# Nanobody substitutions against an HTH deoR-type domain-containing protein

The target is an HTH deoR-type domain-containing protein from Niabella ginsenosidivorans.

Target sequence: MQKFNFMIRHLFKEERRMIILDELKTKKRVVNKELADFLQVSCNTIRQDIKDLARVNRLTIVHGGALPIEPNSVR

Starting nanobody, numbered sequentially along the chain: QVQLVESGGGLAKPGGSLRLSCVATGTIFNILAVGWYRQAPGKDRELVAEITSSGGTYYADSVKGRFTISRDDAKNAVYLQMSDLKSEDTAVYYCNIREFYRDPSGSPLIDYWGQGTRVTVSS

The two are predicted to dock like this:
């Protein structure tokens, strides 16, 4: 196939959260609205994902988005 | 058998322009993003620009307003128009495609990389 296929299939929650963490590592910060557009889910879904990931120390919440866990803060 | 082939690198003067091209062959079912990374001597590889599956674009702060990413889906191509080049843009530039592929035994995120095309900006 020669044509790019830009289709995100129905993601399980764990898969969506894995993509969020990968985006954060690559971009050094994420913005909730941009993640919602990218992953084609509601902003509320992204906010809940961000909260859940912060509870398990995978990212740091900031206003409207998240930052990676600081270097040397990882156990 | 996915292959990414970059072209368009070379020598440029400060303030000059270059257009990088990347053509993909093979089959990729679920593309999350296509983009360009670069690695300068002595530095880590960094994301320069990308287009996500939703059509959104991202640019590193260091290139905003100077670089423009685009794609041509009919040609399976990704482009980086680089304008107002600076010495700090000197690097090897890599085309990247990020695929979502659900594999029960591994990570669903797969990165495909080209071999890179060198850009040198010098006076």
């Amino acid at each position: 196939m020669q044509k790019f296929n830009f289709m995100i299939r129905h993601l399980f929650k764990e898969e969506r959260r894995m993509i969020i963490l990968d985006e954060l590592k690559t971009k050094k910060r994420v913005v909730n609205k941009e993640l919602a557009d990218f992953l084609q889910v509601s902003c509320n879904t992204i906010r809940q994902d961000i909260k859940d990931l912060a509870r398990v120390n995978r990212l740091t919440i900031v206003h409207g988005g998240a930052l990676p866990i600081e270097p040397n803060s990882v156990r | 058998q996915v292959q990414l082939v970059e072209s368009g690198g070379g020598l440029a003067k400060p303030g000059g322009s270059l257009r990088l091209s990347c053509v993909a062959t093979g089959t990729i079912f679920n593309i999350l993003a296509v983009g360009w990374y670069r690695q300068a001597p002595g530095k880590d590889r960094e994301l320069v620009a990308e287009i996500t599956s939703s059509g959104g674009t991202y640019y590193a702060d260091s290139v905003k307003g100077r670089f423009t990413i685009s794609r041509d889906d009919a040609k399976n191509a990704v482009y980086l128009q680089m304008s107002d080049l600076k010495s700090e843009d000197t690097a090897v530039y890599y085309c990247n495609i990020r695929e979502f592929y659900r594999d029960p035994s591994g990570s669903p995120l797969i990165d495909y990389w080209g071999q890179g095309t060198r850009v040198t900006v010098s006076s």

All structures and binding outcomes here are computer predictions, not measurements.

## Glu50 to Asp and Leu109 to Ile

The binder's Glu50, in CDR2, forms a salt bridge with target Lys27 while lying near the like-charged Glu23. Leu109, in CDR3, rests on target Ile19 and Asp22. Changing them to Asp and Ile is computed to be unfavorable, and the mutant has no reliable pose. Both substitutions preserve the chemistry, so reach or shape may matter at one or both sites.

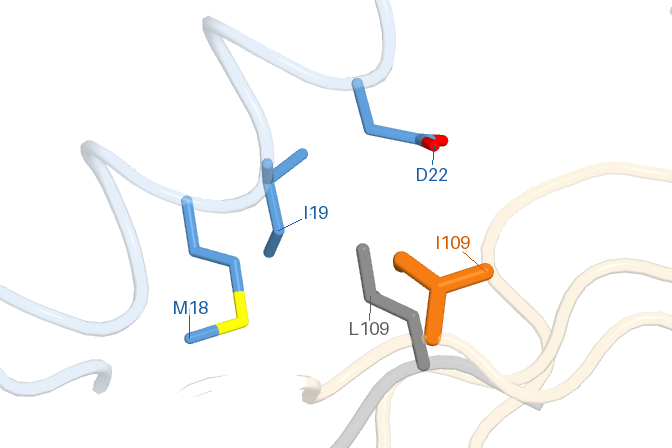
Leu109 to Ile, overlaid on the earlier pose near target Met18, Ile19 and Asp22, with the old side chain gray, the new one orange and target residues blue. The close-ups each come from a single predicted structure, whose polar contacts are dashed; the text goes by what most predictions agree on, which may be fewer bonds.

## Asn30 to Ser

Asn30, in CDR1, only grazes target Asn5 and Met7. With Ser here, the modelled interaction gets weaker and the placement becomes uncertain. Such light contacts do not explain the loss; Asn may help shape the loop.

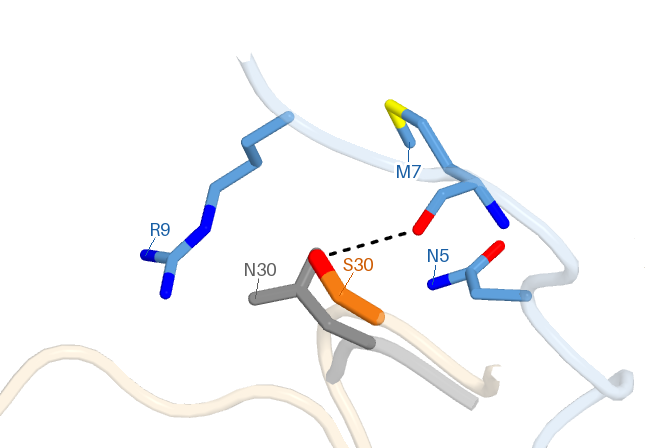
Asn30 to Ser near target Asn5, Met7 and Arg9.

## Arg98 to Tyr and Leu109 to Ile

This CDR3 mutant pairs Ile109 with Tyr in place of Arg98, which forms a salt bridge with target Asp22. The modelled interaction gets much weaker, with no dependable pose. Losing the charge pair is a plausible cause, though Ile109 may contribute.

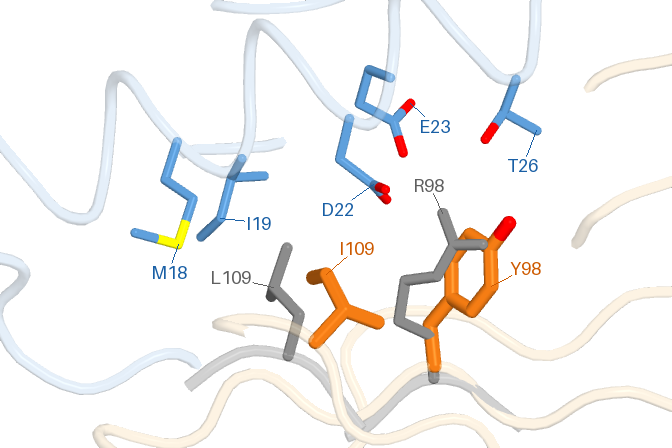
Leu109 to Ile and Arg98 to Tyr, overlaid on the earlier pose near target Met18, Ile19, Asp22, Glu23 and Thr26.

## Tyr58 to Trp and Pro108 to Arg

Tyr58, in CDR2, lies against target Lys27, and Pro108, in CDR3, against target Met18. Substituting Trp and Arg is computed to be favorable, and this mutant becomes the running best.

Trp58 stays on Lys27, while Arg108 only brushes Met18. Elsewhere, binder Asp61 gains a salt bridge with target Arg29, Phe100 reaches Met18, and Ser107 hydrogen-bonds to target Glu15. Removing proline may let CDR3 settle differently, but the two substitutions' effects cannot be separated here.

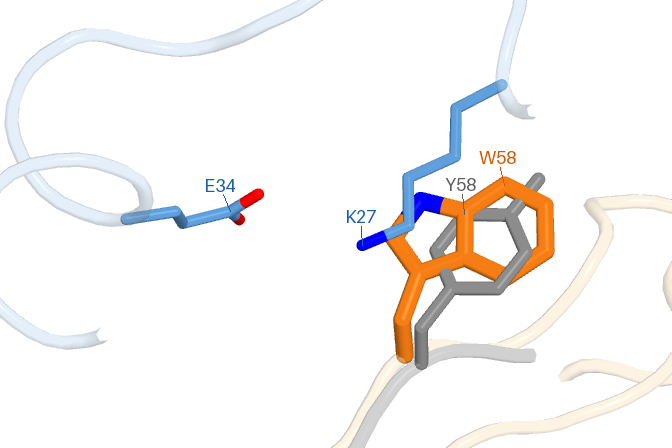
Tyr58 to Trp near target Lys27 and Glu34.

## Glu50 to Val

Val replaces Glu50, the binder's charge partner for target Lys27. The substitution is computed to be strongly unfavorable. The nanobody adopts a different pose, with Val50 against target Glu15. The salt bridge probably helps fix the orientation, outweighing any repulsion from target Glu23.

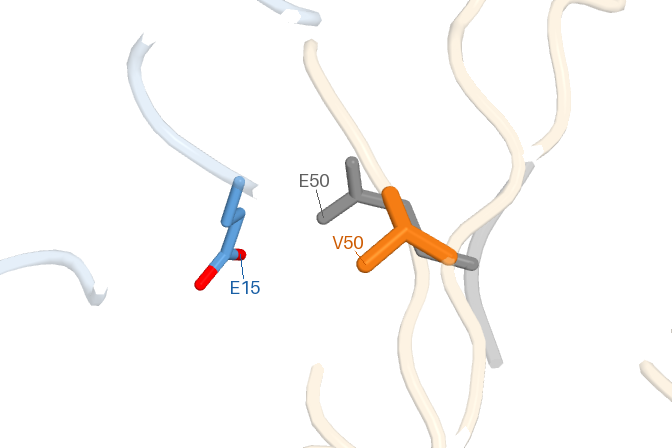
Glu50 to Val near target Glu15, with the old binder overlaid on the new pose.

## Phe100 to Leu

Phe100, in CDR3, contacts target Leu11, Glu15, Met18 and Ile19. With Leu in its place, the modelled interaction gets stronger, and the substitution joins Trp58 and Arg108 in the running best.

Leu100 packs against Glu15 alone. The backbone of binder Ile28 gains a hydrogen bond to target Asn5, and the Asp61 salt bridge disappears. The contacts do not readily explain the gain, though a smaller nonpolar side chain may fit more easily against this helix.

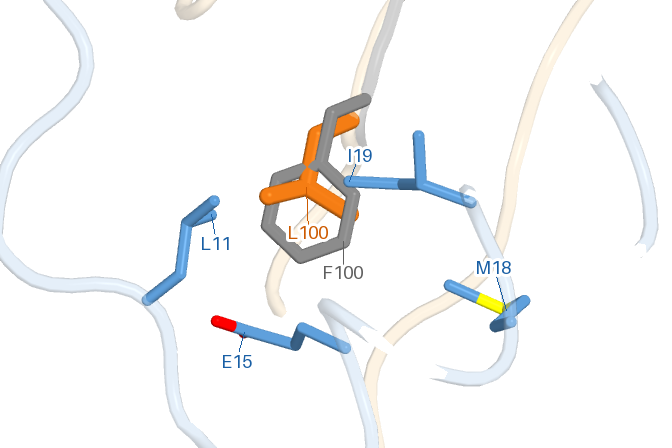
Phe100 to Leu near target Leu11, Glu15, Met18 and Ile19.

## Ile31 to Lys and Ser107 to Leu

Ile31, in CDR1, sits against target Phe4, Asn5 and Phe6, sharing a backbone hydrogen bond with Asn5. Ser107, in CDR3, hydrogen-bonds to target Glu15. With Lys31 and Leu107, the modelled interaction gets far weaker and no trustworthy pose emerges. Putting a charge among aromatic rings and removing a hydroxyl could each be costly.

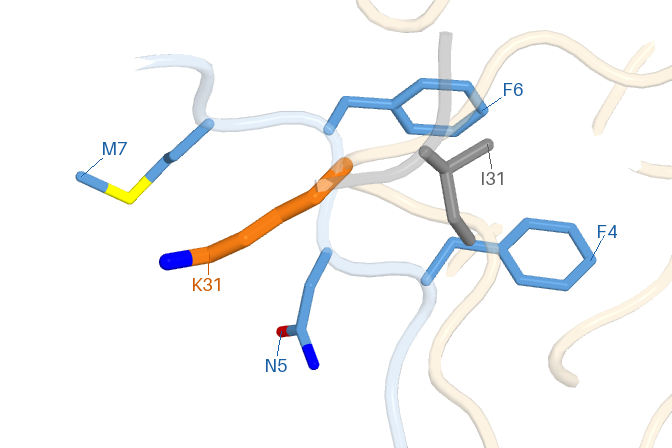
Ile31 to Lys, overlaid on the earlier pose near target Phe4, Asn5, Phe6 and Met7.

## Gly26 to Ser and Ile28 to Thr

In CDR1, Gly26 skims target Gln2, and Ile28 bonds through its backbone to target Asn5. Substituting Ser and Thr is computed to be about neutral, so the running best stands. Ser26 makes no consistent contact and Thr28 only grazes Asn5, suggesting that neither side chain carries much of the interface.

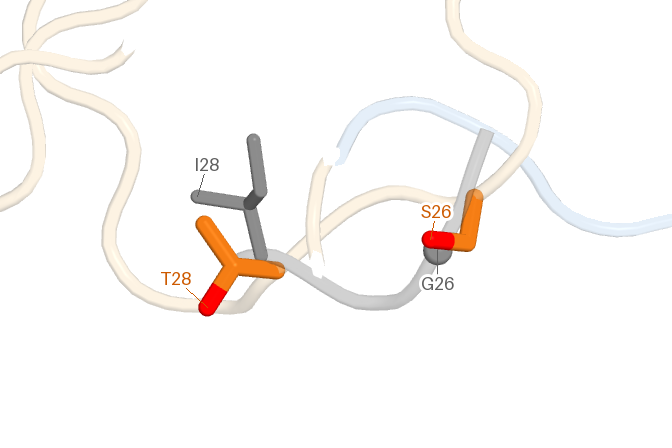
Ile28 to Thr and Gly26 to Ser, with no target residue close enough to be drawn.

## Trp58 to Tyr

This mutant returns Trp58, which rests on target Lys27, to the original Tyr. The modelled interaction is essentially unchanged, and Trp58 stays in the running best. Tyr keeps the Lys27 contact, while binder Ile28 now bonds backbone to backbone with target Lys3 and Asn5. Either ring seems to serve, hinting that the earlier gain owes more to Pro108 to Arg.

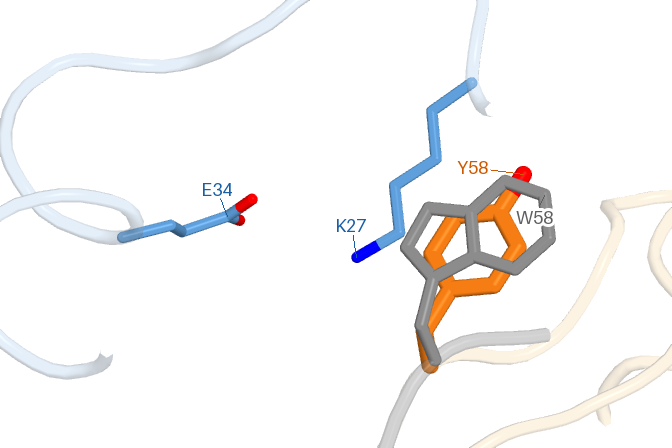
Trp58 to Tyr near target Lys27 and Glu34.

## Glu50 to Asn and Arg98 to Leu

Glu50 and Arg98 form salt bridges with target Lys27 and Asp22, respectively. Replacing them with Asn and Leu is computed to be highly unfavorable. The pose changes: Asn50 hydrogen-bonds to target Glu15, and Leu98 lies on target Arg9 and Leu11. As with Val50, removing charge seems to cost the binder its orientation.

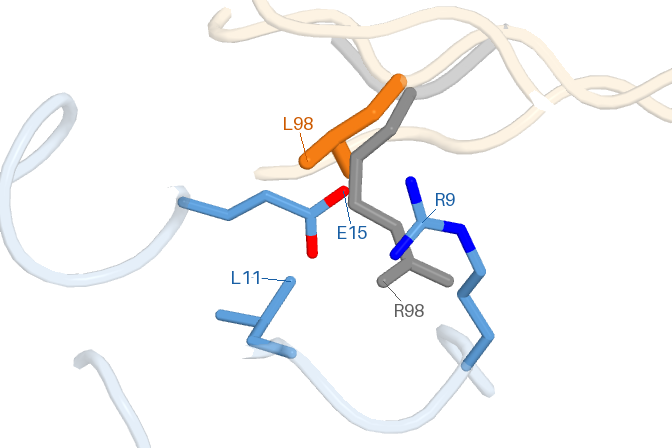
Arg98 to Leu near target Arg9, Leu11 and Glu15, with the old binder overlaid on the new pose.

## Thr52 to Met and Arg102 to Tyr

Thr52, in CDR2, touches target Phe38. Arg102, in CDR3, forms a salt bridge with target Glu15 and a hydrogen bond to the backbone of His10. With Met52 and Tyr102, the modelled interaction holds about level, and neither is kept.

Met52 stays on Phe38, Tyr102 only skims target Arg9, Phe12 and Glu15, and binder Ser54 loses its hydrogen bond to target Asp37. The Arg102 bonds may be dispensable, or Met52 may offset their loss.

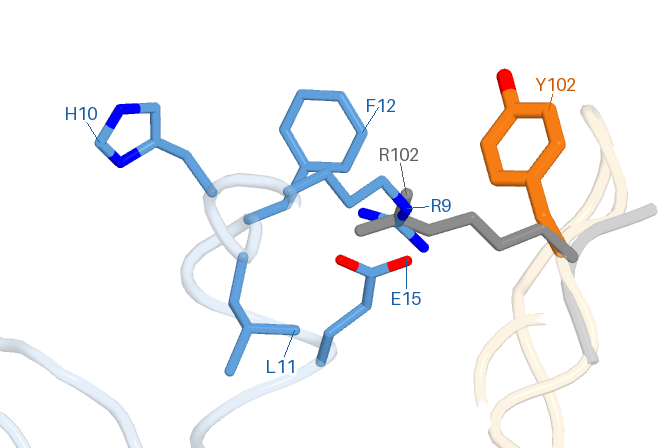
Arg102 to Tyr near target Arg9, His10, Leu11, Phe12 and Glu15.

## Leu100 to Lys

Lys replaces the binder's Leu100, which lies against target Glu15. The modelled interaction gets much weaker, leaving the pose unresolved. Although Lys could in principle pair with Glu15, the nearby target Leu11, Met18 and Ile19 probably make this a poor place for a charge.

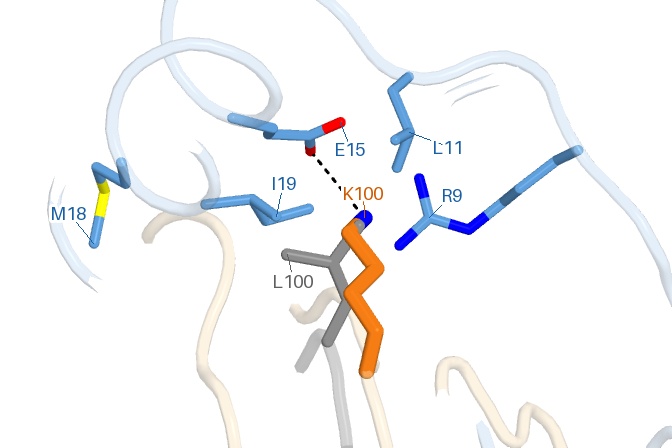
Leu100 to Lys near target Arg9, Leu11, Glu15, Met18 and Ile19.

## Thr52 to Tyr and Arg102 to Ala

Here Thr52, on target Phe38, becomes Tyr, and Arg102, bonded to target His10 and Glu15, becomes Ala. The pair is computed to be unfavorable.

Tyr52 retains Phe38 and adds a hydrogen bond to target Lys27, binder Val34 reaches target Phe4, and Ala102 hardly touches target Arg9. Since Tyr102 also lacks the arginine's bonds, the cost may lie in lost bulk at 102 or added bulk at 52.

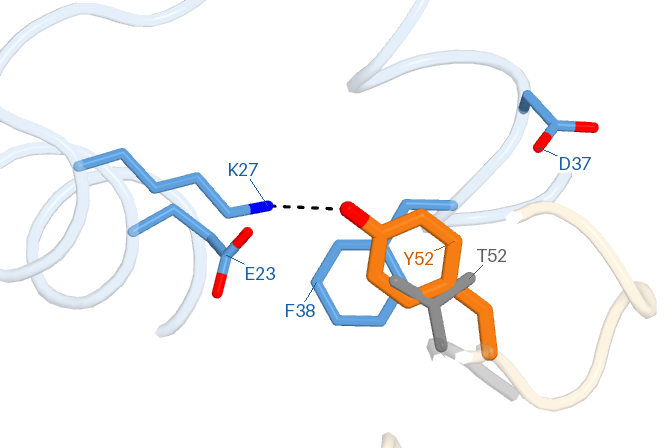
Thr52 to Tyr near target Glu23, Lys27, Asp37 and Phe38.

## Ile31 to Arg and Glu50 to Arg

Arginine replaces both Ile31, which sits on target Phe4, Asn5 and Phe6, and Glu50, the partner of target Lys27. The result is computed to be strongly unfavorable, with no reliable placement. Arg31 may disrupt nonpolar packing and Arg50 may repel Lys27; either could suffice.

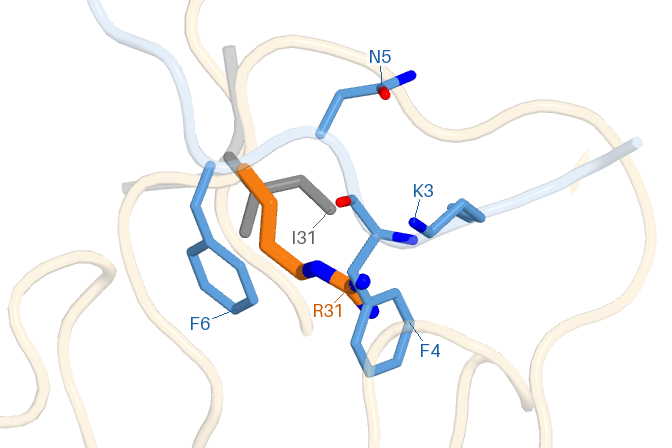
Ile31 to Arg, overlaid on the earlier pose near target Lys3, Phe4, Asn5 and Phe6.

## Leu32 to Phe and Arg108 to His

Leu32, in CDR1, nestles against target Ile8, Ile19 and Phe38, while Arg108 brushes target Met18. With Phe32 and His108, the modelled interaction gets weaker.

Phe32 leaves Ile8 and adds target Leu11 and Leu39, and His108 remains marginal. Binder Glu50 and Trp58 reach Phe38 and Ser54 meets target Gln40, but the hydrogen bonds from Ile28 to target Asn5 and Ser54 to target Asp37 vanish. The larger ring may shift the binder, though His108 could share responsibility.

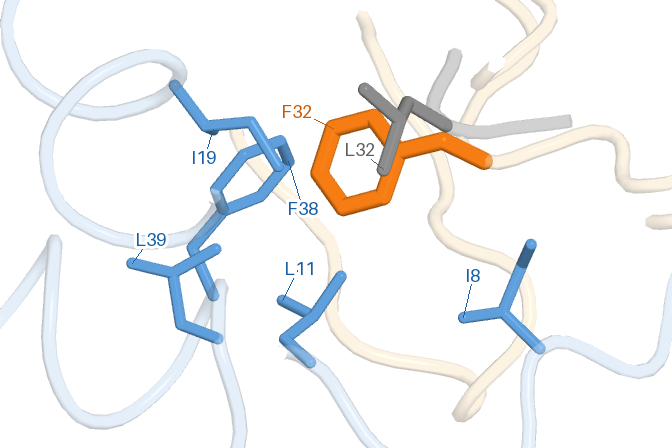
Leu32 to Phe near target Ile8, Leu11, Ile19, Phe38 and Leu39.

## Leu100 to His

His takes the place of Leu100, beside target Glu15. The modelled interaction gets far weaker. His100 touches target Met7 as well as Glu15, so lost contact is no explanation. Together with Lys100, this suggests that the site disfavors polar side chains.

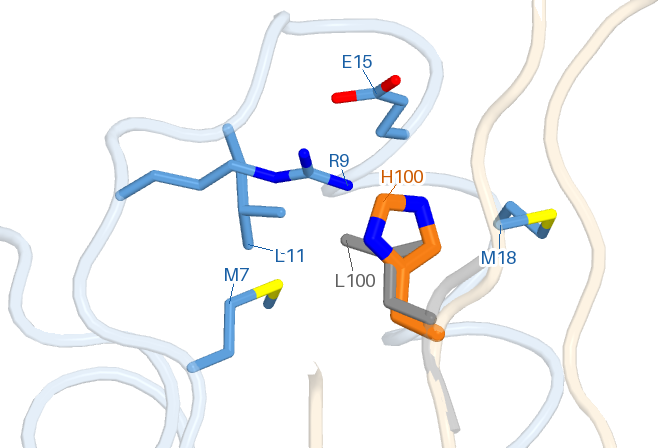
Leu100 to His near target Met7, Arg9, Leu11, Glu15 and Met18.

## The final design and what the target wants

The best design carries Tyr58 to Trp, Phe100 to Leu and Pro108 to Arg. Its modelled interaction is much stronger than the starting design's, and its interface is predicted with moderate confidence.

Final sequence: QVQLVESGGGLAKPGGSLRLSCVATGTIFNILAVGWYRQAPGKDRELVAEITSSGGTWYADSVKGRFTISRDDAKNAVYLQMSDLKSEDTAVYYCNIRELYRDPSGSRLIDYWGQGTRVTVSS

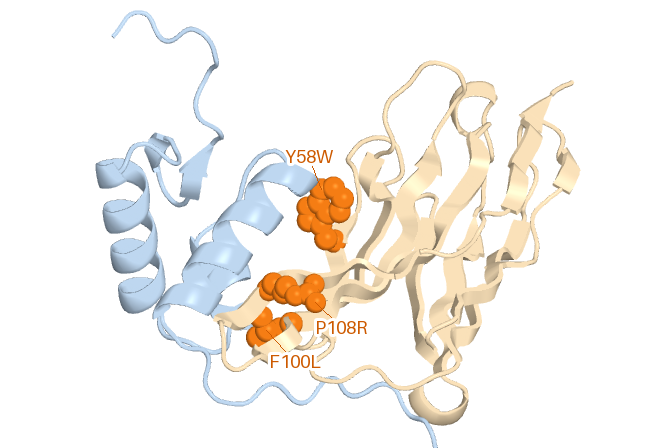
The final complex, with the target pale blue, the binder pale orange and side chains that differ from the start as orange spheres.

The predictions favor nonpolar cover for target Phe4 and Phe6, supplied by binder Ile31 and neighbors such as Ala24, Val34, Val78 and Ile97, alongside CDR1 backbone bonds to target Asn5. They favor keeping Asn30, and Leu32 against target Ile8, Ile19 and Phe38.

On the target's helices, they favor Glu50 opposite Lys27, Arg98 opposite Asp22, Leu109 on Met18 and Asp22, and a compact, nonpolar Leu100 beside Glu15. Position 58 accepts Tyr or Trp, Arg108 is worth retaining, and positions 26 and 28 appear tolerant.

The clearest things to avoid are removing the charge at 50 and placing Lys or His at 100. Positive charge at 31 and loss of Arg98 also look harmful, although that evidence comes only from double mutants.